The starting design was a 93-residue minibinder aimed at an HNH domain-containing protein from Pirellulaceae. It had no reliably predicted position on that target.

Target sequence: MSEDDVITHLKRLEEKIDIGFAQIIDRIEAIERRRNPTGETRAQLVRTVRDFYRSYNCPCCEEVAILDDRGSPLSIAQYDHWYSKSKSRPTEMWVVCQTCNLKLESDSDFKHRSQTRFASFQVRRDQLMQPLLK

Starting binder sequence: GRALIRGFIFRNKTTGAPMLTLDAVYRDEDGEVVFKDYVYNLSDPEHRAEGEALLARVDPEVFARLDELIAEVEADIDADLEFDVEVPVSVLQ

Computed backbone of the complex, before any changes:
Amino acid sequence: MSEDDVITHLKRLEEKIDIGFAQIIDRIEAIERRRNPTGETRAQLVRTVRDFYRSYNCPCCEEVAILDDRGSPLSIAQYDHWYSKSKSRPTEMWVVCQTCNLKLESDSDFKHRSQTRFASFQVRRDQLMQPLLK
Amino acid sequence: GRALIRGFIFRNKTTGAPMLTLDAVYRDEDGEVVFKDYVYNLSDPEHRAEGEALLARVDPEVFARLDELIAEVEADIDADLEFDVEVPVSVLQ
């Protein structure tokens, strides 16, 4: 192995390390955003339950109330991130009851069965946001 | 500034109560986007008085028909009214 080959290899390794650190930092920031939704995000999720479902029930089970009679979130209302990986976007959240939140984390069959309801929630949320996107 | 408002009059399918909601979006003095919700349970007299006062400023045509619309949604759980309006932010104050 020539000295030039060694130098080239070390430069390639340094570039890979720099890229790796940037990716790690990006993942950490995504995790932090996912764990701490903004007030704007929470308001959009509550509006979706209140205004488009026209029931104050959990959109996952459709049986448990998560808003009070004045449209405010109850203490059992949980803001759930659908993906457990580092990728996080506000469009990948919903608000559900405490029981569904725990089951979505612990029961993979329940999560699979809930996928259509999560997708429907996102469609209704997007309809709420249409005037704002223009 | 201007506020974009989406309004709803409907019967809450969980409680049966007629509801008025106004979902407002506007930019504040610093240019930040603000979401402000106005939710009124129209079976509560204090809520109804507050909702009527705001609705009259936001959309006088809907306000003029409010009693009719409440009766309609009380008679039919699936009946609703959705409306959009743009007003000066000062109307919400």

All structures and effects on binding described here came from prediction, not laboratory measurement. Each step edited the best design so far, called the baseline, and was compared with it.

## Step 1

Following Arg6→Met + Phe10→Glu + Thr21→Trp + Phe35→Lys, the binder was predicted to bind more weakly. All these edits lay in its strands. Neither design docked convincingly, so contacts could not explain the decline. The starting design remained the baseline.

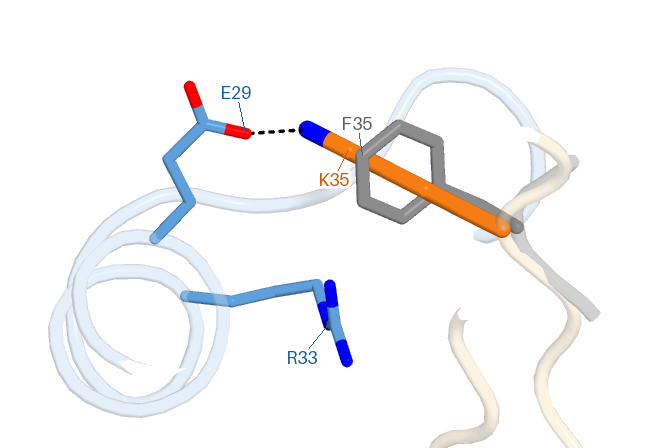
Phe35→Lys near target Glu29 and Arg33, with the old binder laid onto the new pose (old side chain gray, new orange, target residues blue). Each close-up shows one of several predicted models, with close polar atoms joined by dashes; the description keeps to bonds found in a majority of the models.

## Step 2

The Asp80→Tyr variant was predicted to associate more readily than the baseline. A defined pose emerged, in which this loop tyrosine hydrogen-bonded to the backbone of target Asp51 and rested against target Asp51 and Arg54. Replacing a negative charge with an aromatic ring plausibly suited a patch that had its own carboxylate. The edit was kept.

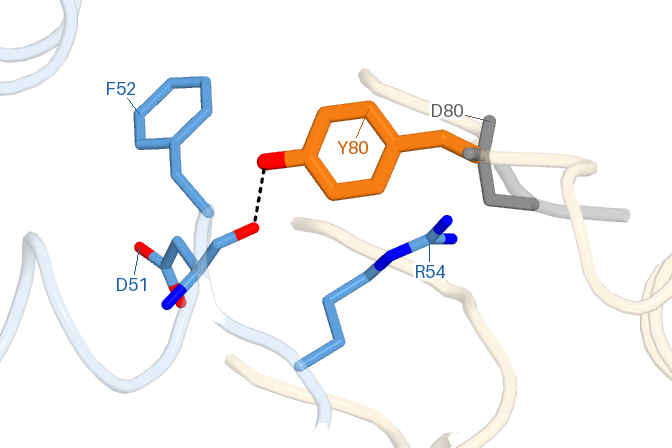
Asp80→Tyr with target Asp51, Phe52 and Arg54.

## Step 3

The Phe10→Trp + Thr14→Leu + Lys36→Gln + Val39→Glu variant lost much of its predicted affinity, and its placement became uncertain. In the baseline, Phe10 had lain against target Arg54, Thr14 had hydrogen-bonded to the backbone of target Ser55, Lys36 had grazed target Arg47, and Val39 had touched target Arg50 and Arg70. Leucine lacks threonine's hydroxyl, but no single edit could be blamed. None was kept.

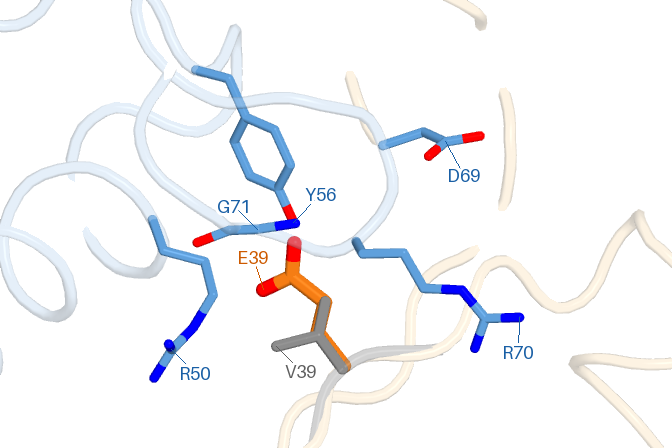
Val39→Glu laid onto the earlier pose, with target Arg50, Tyr56 and Arg70.

## Step 4

With Thr15→Asp + Asp23→Leu + Phe35→Glu + Ala64→Gly, computed affinity appeared far higher than the baseline's. Loop residue 15, previously without a lasting contact, now hydrogen-bonded to target Tyr56. On the second strand, Asp23 had formed a salt bridge with target Arg50 but sat near the like charge of target Asp51. Leucine removed both interactions and nestled against target Arg47 and Met129.

On the third strand, Glu35 replaced phenylalanine's packing against target Glu40, Gln44 and Arg47 with a salt bridge to Arg47. Helical position 64 stayed off the interface. Better charge matching was a likely explanation, though no edit was isolated. All were carried forward.

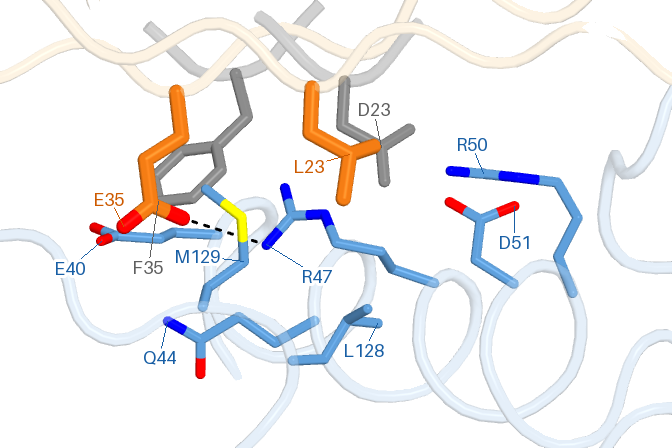
Asp23→Leu and Phe35→Glu with target Arg47, Arg50, Asp51 and Met129.

## Step 5

By the model's reckoning, Arg6→Val + Arg27→Tyr + Asp37→Glu made a far weaker binder, with no dependable pose. Arg6 had hydrogen-bonded to the backbone of target Gln127 and Leu128, which valine's side chain cannot do. Asp37 had formed salt bridges with target Arg47 and Arg50, while Arg27 had made no consistent contact. The baseline stood.

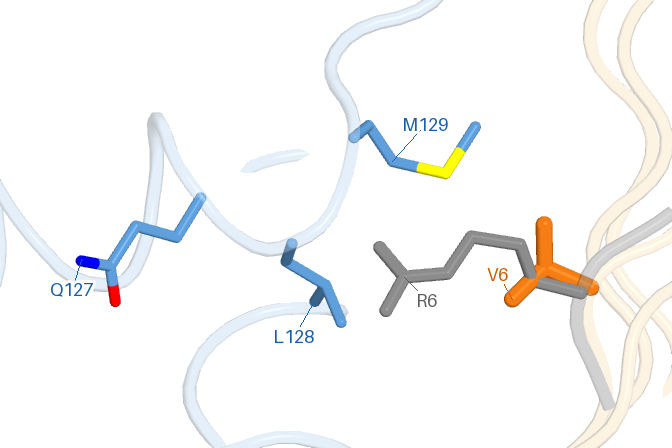
Arg6→Val laid onto the earlier pose, with target Gln127, Leu128 and Met129.

## Step 6

Following Leu23→Gly, the binder was expected to bind more weakly. Leucine's packing against target Arg47 and Met129 gave way to a faint contact with target Leu132. Glycine probably left a gap, and it also tends to destabilize strands. Leucine was retained.

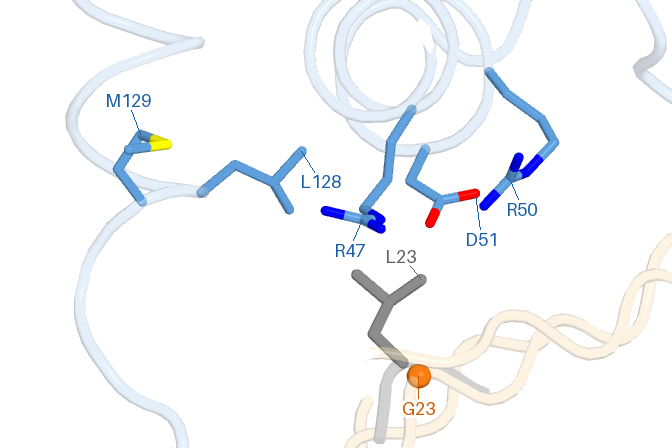
Leu23→Gly with target Arg47 and Met129.

## Step 7

The Val25→Thr variant was predicted to associate about as readily as the baseline. On the second strand, valine had leaned on target Leu133, whereas threonine only brushed target Leu132. Their similar branched shapes may explain the tolerance. The edit was not adopted.

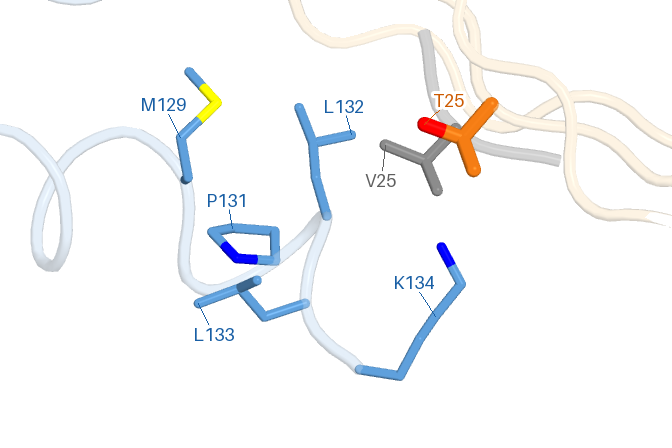
Val25→Thr with target Leu132 and Leu133.

## Step 8

The Thr14→Ser + Arg27→Glu + Val33→Ile variant lost predicted affinity. Serine preserved the loop's hydrogen bonds to target Ser55 and the Tyr56 backbone, but not the one to target Asn57. Position 27 remained uninvolved, and position 33 traded a marginal contact with target Leu133 for one with Glu40. Threonine's methyl group may have helped orient its hydroxyl. The edits were dropped.

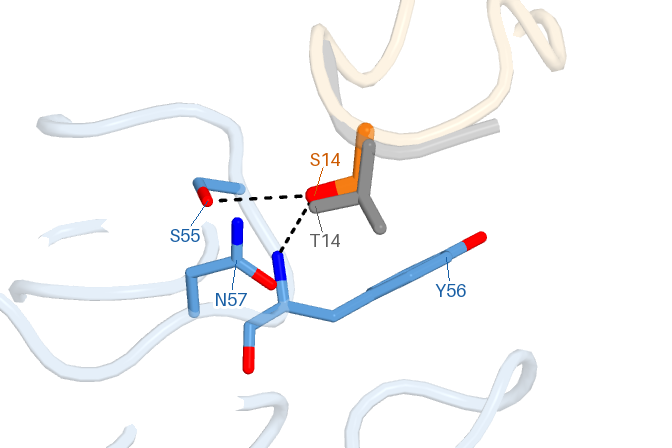
Thr14→Ser with target Ser55, Tyr56 and Asn57.

## Step 9

With Phe8→Gln + Leu23→Val + Glu74→Gln, modelled affinity appeared higher than the baseline's. On the first strand, Phe8 had rested against target Asp51 and Leu128. Glutamine stayed against Asp51 and added hydrogen bonds to its backbone and to target Arg54, suggesting that an amide suited this polar patch.

Val23 held onto target Arg47 but not Met129, and helical position 74 made no lasting contact. Binder Glu82 also gained a salt bridge with target Arg54. Credit could not be divided, and the variant became the baseline.

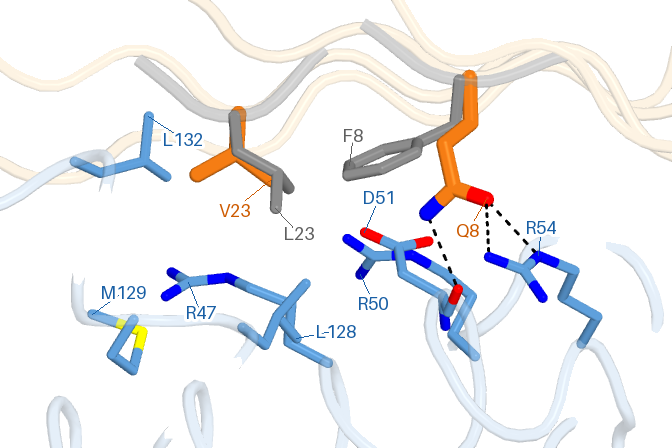
Leu23→Val and Phe8→Gln with target Arg47, Asp51, Arg54 and Met129.

## Step 10

By the model's reckoning, Asp37→Glu alone produced a far weaker binder. The salt bridges to target Arg47 and Arg50 survived, but packing shifted from Arg50 to Arg47, and binder Gln8 lost its hold on target Asp51 and Arg54. The longer side chain may have nudged the sheet out of position despite carrying the same charge. Aspartate was retained.

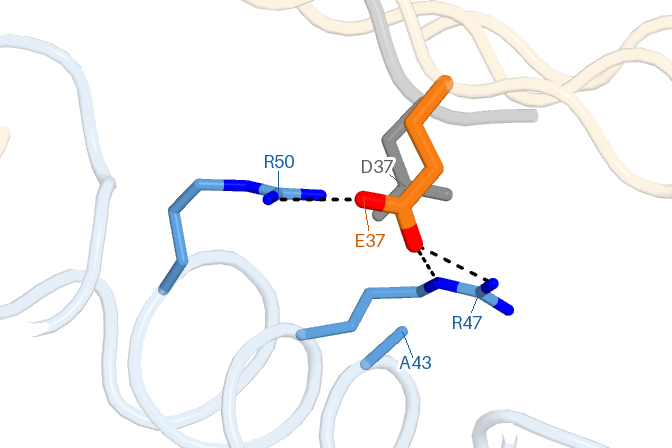
Asp37→Glu with target Ala43, Arg47 and Arg50.

## Step 11

Following Phe10→Leu + Val25→Ile + Glu35→Gln, predicted binding was much weaker. Leu10 still met target Arg54, and position 25 moved from target Leu132 to Leu133. Neutral Gln35 gave up the salt bridge and merely skimmed target Arg47 and Met129. That loss, and the renewed loss of binder Gln8's contacts, probably contributed. The baseline was unchanged.

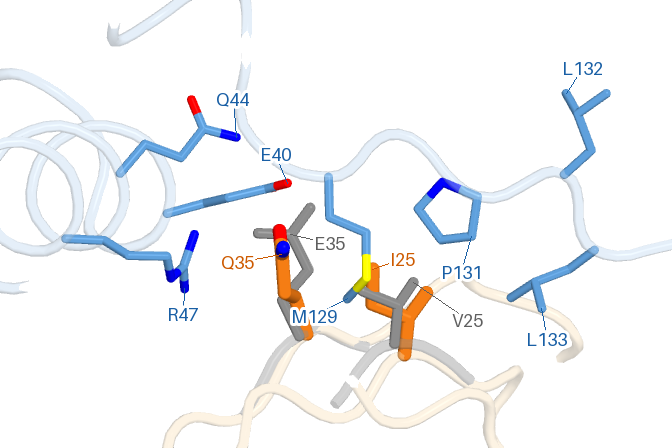
Glu35→Gln and Val25→Ile with target Arg47, Met129, Leu132 and Leu133.

## Step 12

The Arg6→Tyr + Lys13→Arg + Val23→Ala variant was predicted to associate far less readily. Position 6 lost contact with target Pro131 but kept Leu132. Arg13 preserved the loop's main-chain hydrogen bond with target Arg54 and also lay against it, bringing like charges together. Ala23 scarcely reached target Arg47, where valine had fitted closely. Any of these might have mattered, and none was kept.

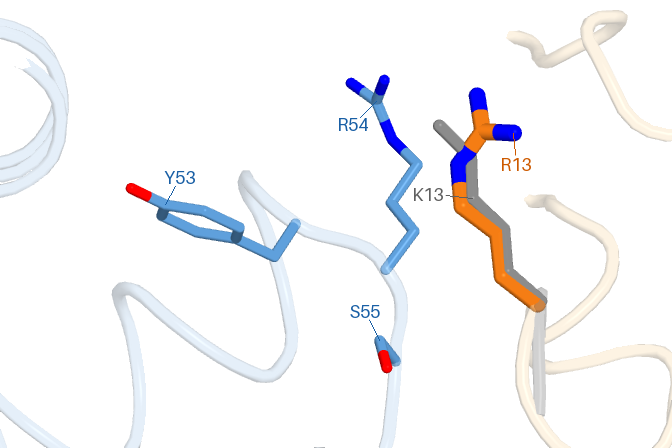
Lys13→Arg with target Tyr53, Arg54 and Ser55.

## Step 13

The Phe10→Asp + Asn12→Ile + Asp15→Trp variant suffered a large loss of computed affinity and could not be placed with confidence. Phe10 had covered target Arg54, Asn12 had touched target Ser55 and Tyr56, and Asp15 had hydrogen-bonded to Tyr56. Changing size and polarity together probably spoiled the fit to this target loop. The edits were discarded.

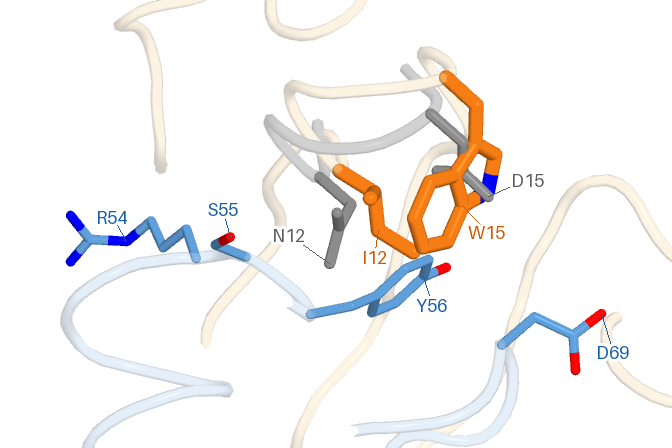
Asp15→Trp and Asn12→Ile laid onto the earlier pose, with target Arg54, Ser55 and Tyr56.

## Step 14

With Val25→Ile + Val39→Leu + Asp44→Leu, expected affinity appeared far lower. Ile25 spread from target Leu132 to Met129 and Leu133, and Leu39 from target Arg50 to Arg70 and Gly71. In a binder loop, Leu44 replaced a salt bridge to target Arg70 with simple packing. The extra hydrophobic contact seemingly could not offset that loss, or itself caused crowding. The baseline stood.

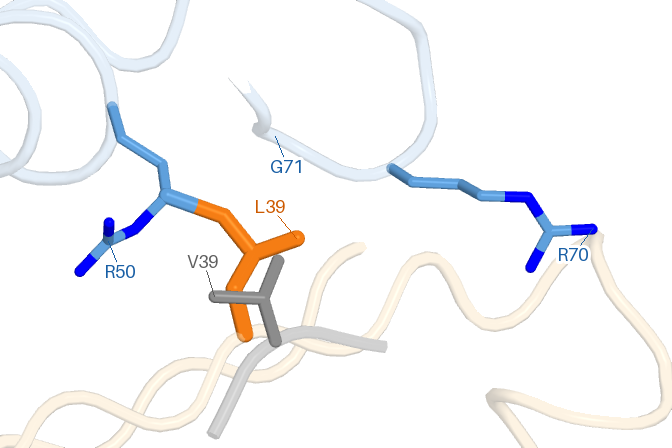
Val39→Leu with target Arg50, Arg70 and Gly71.

## Step 15

By the model's reckoning, Arg11→Trp gave a much weaker binder, whose position was no longer well defined. This first-strand arginine had only grazed target Arg54, so its contacts did not explain the result. Arginine was retained.

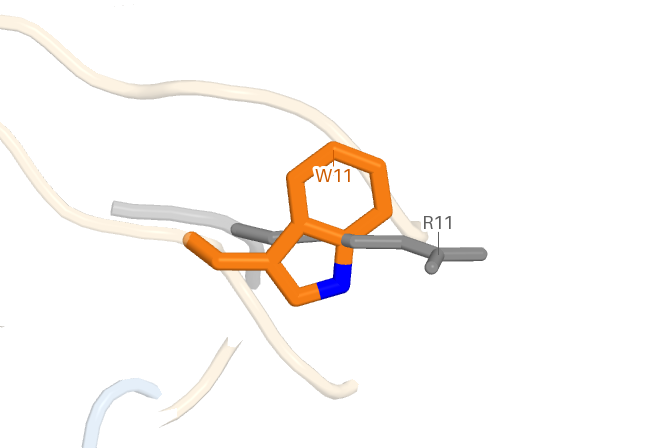
Arg11→Trp, with no target residue close enough to be drawn.

## Step 16

Following Val23→Ala alone, the binder was predicted to bind more weakly. Alanine lost valine's packing against target Arg47 and only lightly touched target Met129 and Leu132. As with glycine, the residue was probably too small for the space. The decline was smaller than in step 12, suggesting that the other edits there had added to the cost. Valine stayed.

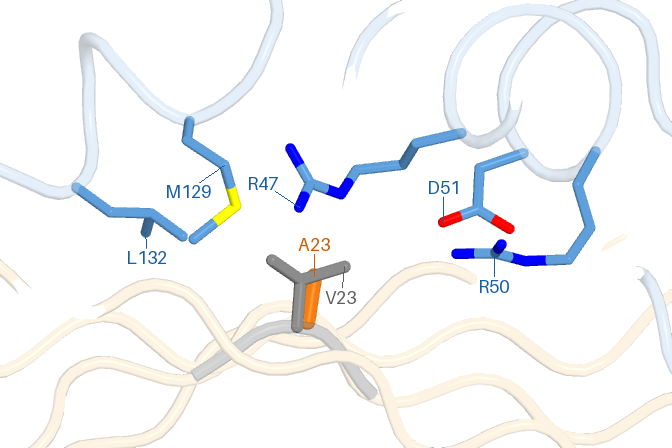
Val23→Ala with target Arg47, Met129 and Leu132.

## Final design and target preferences

The best design came from step 9. Relative to the start, it carried Phe8→Gln + Thr15→Asp + Asp23→Val + Phe35→Glu + Ala64→Gly + Glu74→Gln + Asp80→Tyr. It was predicted to bind far better, through a confidently modelled interface.

Final binder sequence: GRALIRGQIFRNKTDGAPMLTLVAVYRDEDGEVVEKDYVYNLSDPEHRAEGEALLARVDPEVFGRLDELIAEVQADIDAYLEFDVEVPVSVLQ

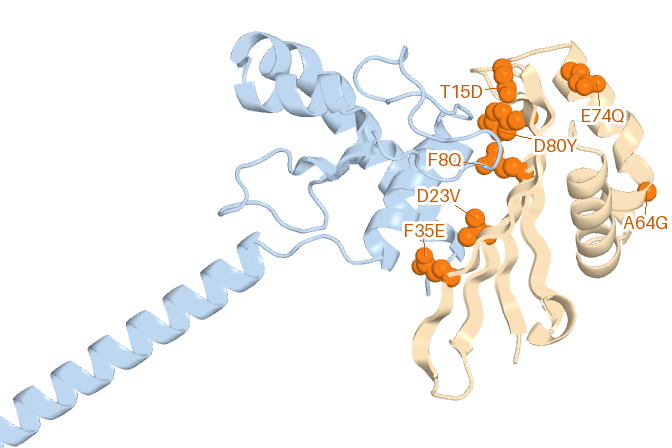
The final complex, with the target pale blue, the binder pale orange and side chains that differ from the start as orange spheres.

The predictions favored acidic side chains facing the target's arginines: binder Glu35 at Arg47, Asp37 at Arg47 and Arg50, Asp44 at Arg70, and Glu82 at Arg54. Length mattered at position 37, where glutamate was a poor substitute. Near target Asp51, they favored uncharged residues, with binder Gln8 and Thr21 supplying hydrogen bonds and the rings of Phe10 and Tyr80 lying against neighboring target Arg54.

The target loop from Arg54 to Asn57 was met by the backbone of binder Lys13 and the small polar side chains of Asn12, Thr14 and Asp15. Binder position 23 was best served by valine or leucine against target Arg47. Binder Val39 and Arg6 added packing against target Arg50 and Leu132 respectively, while position 25 tolerated threonine in place of valine.

The predictions argued against glycine or alanine at binder position 23, glutamate at 37 and tryptophan at 11. Less directly, since those edits came in groups, they also disfavored neutralizing Glu35 or Asp44 and placing bulky hydrophobic residues at 12, 14 or 15.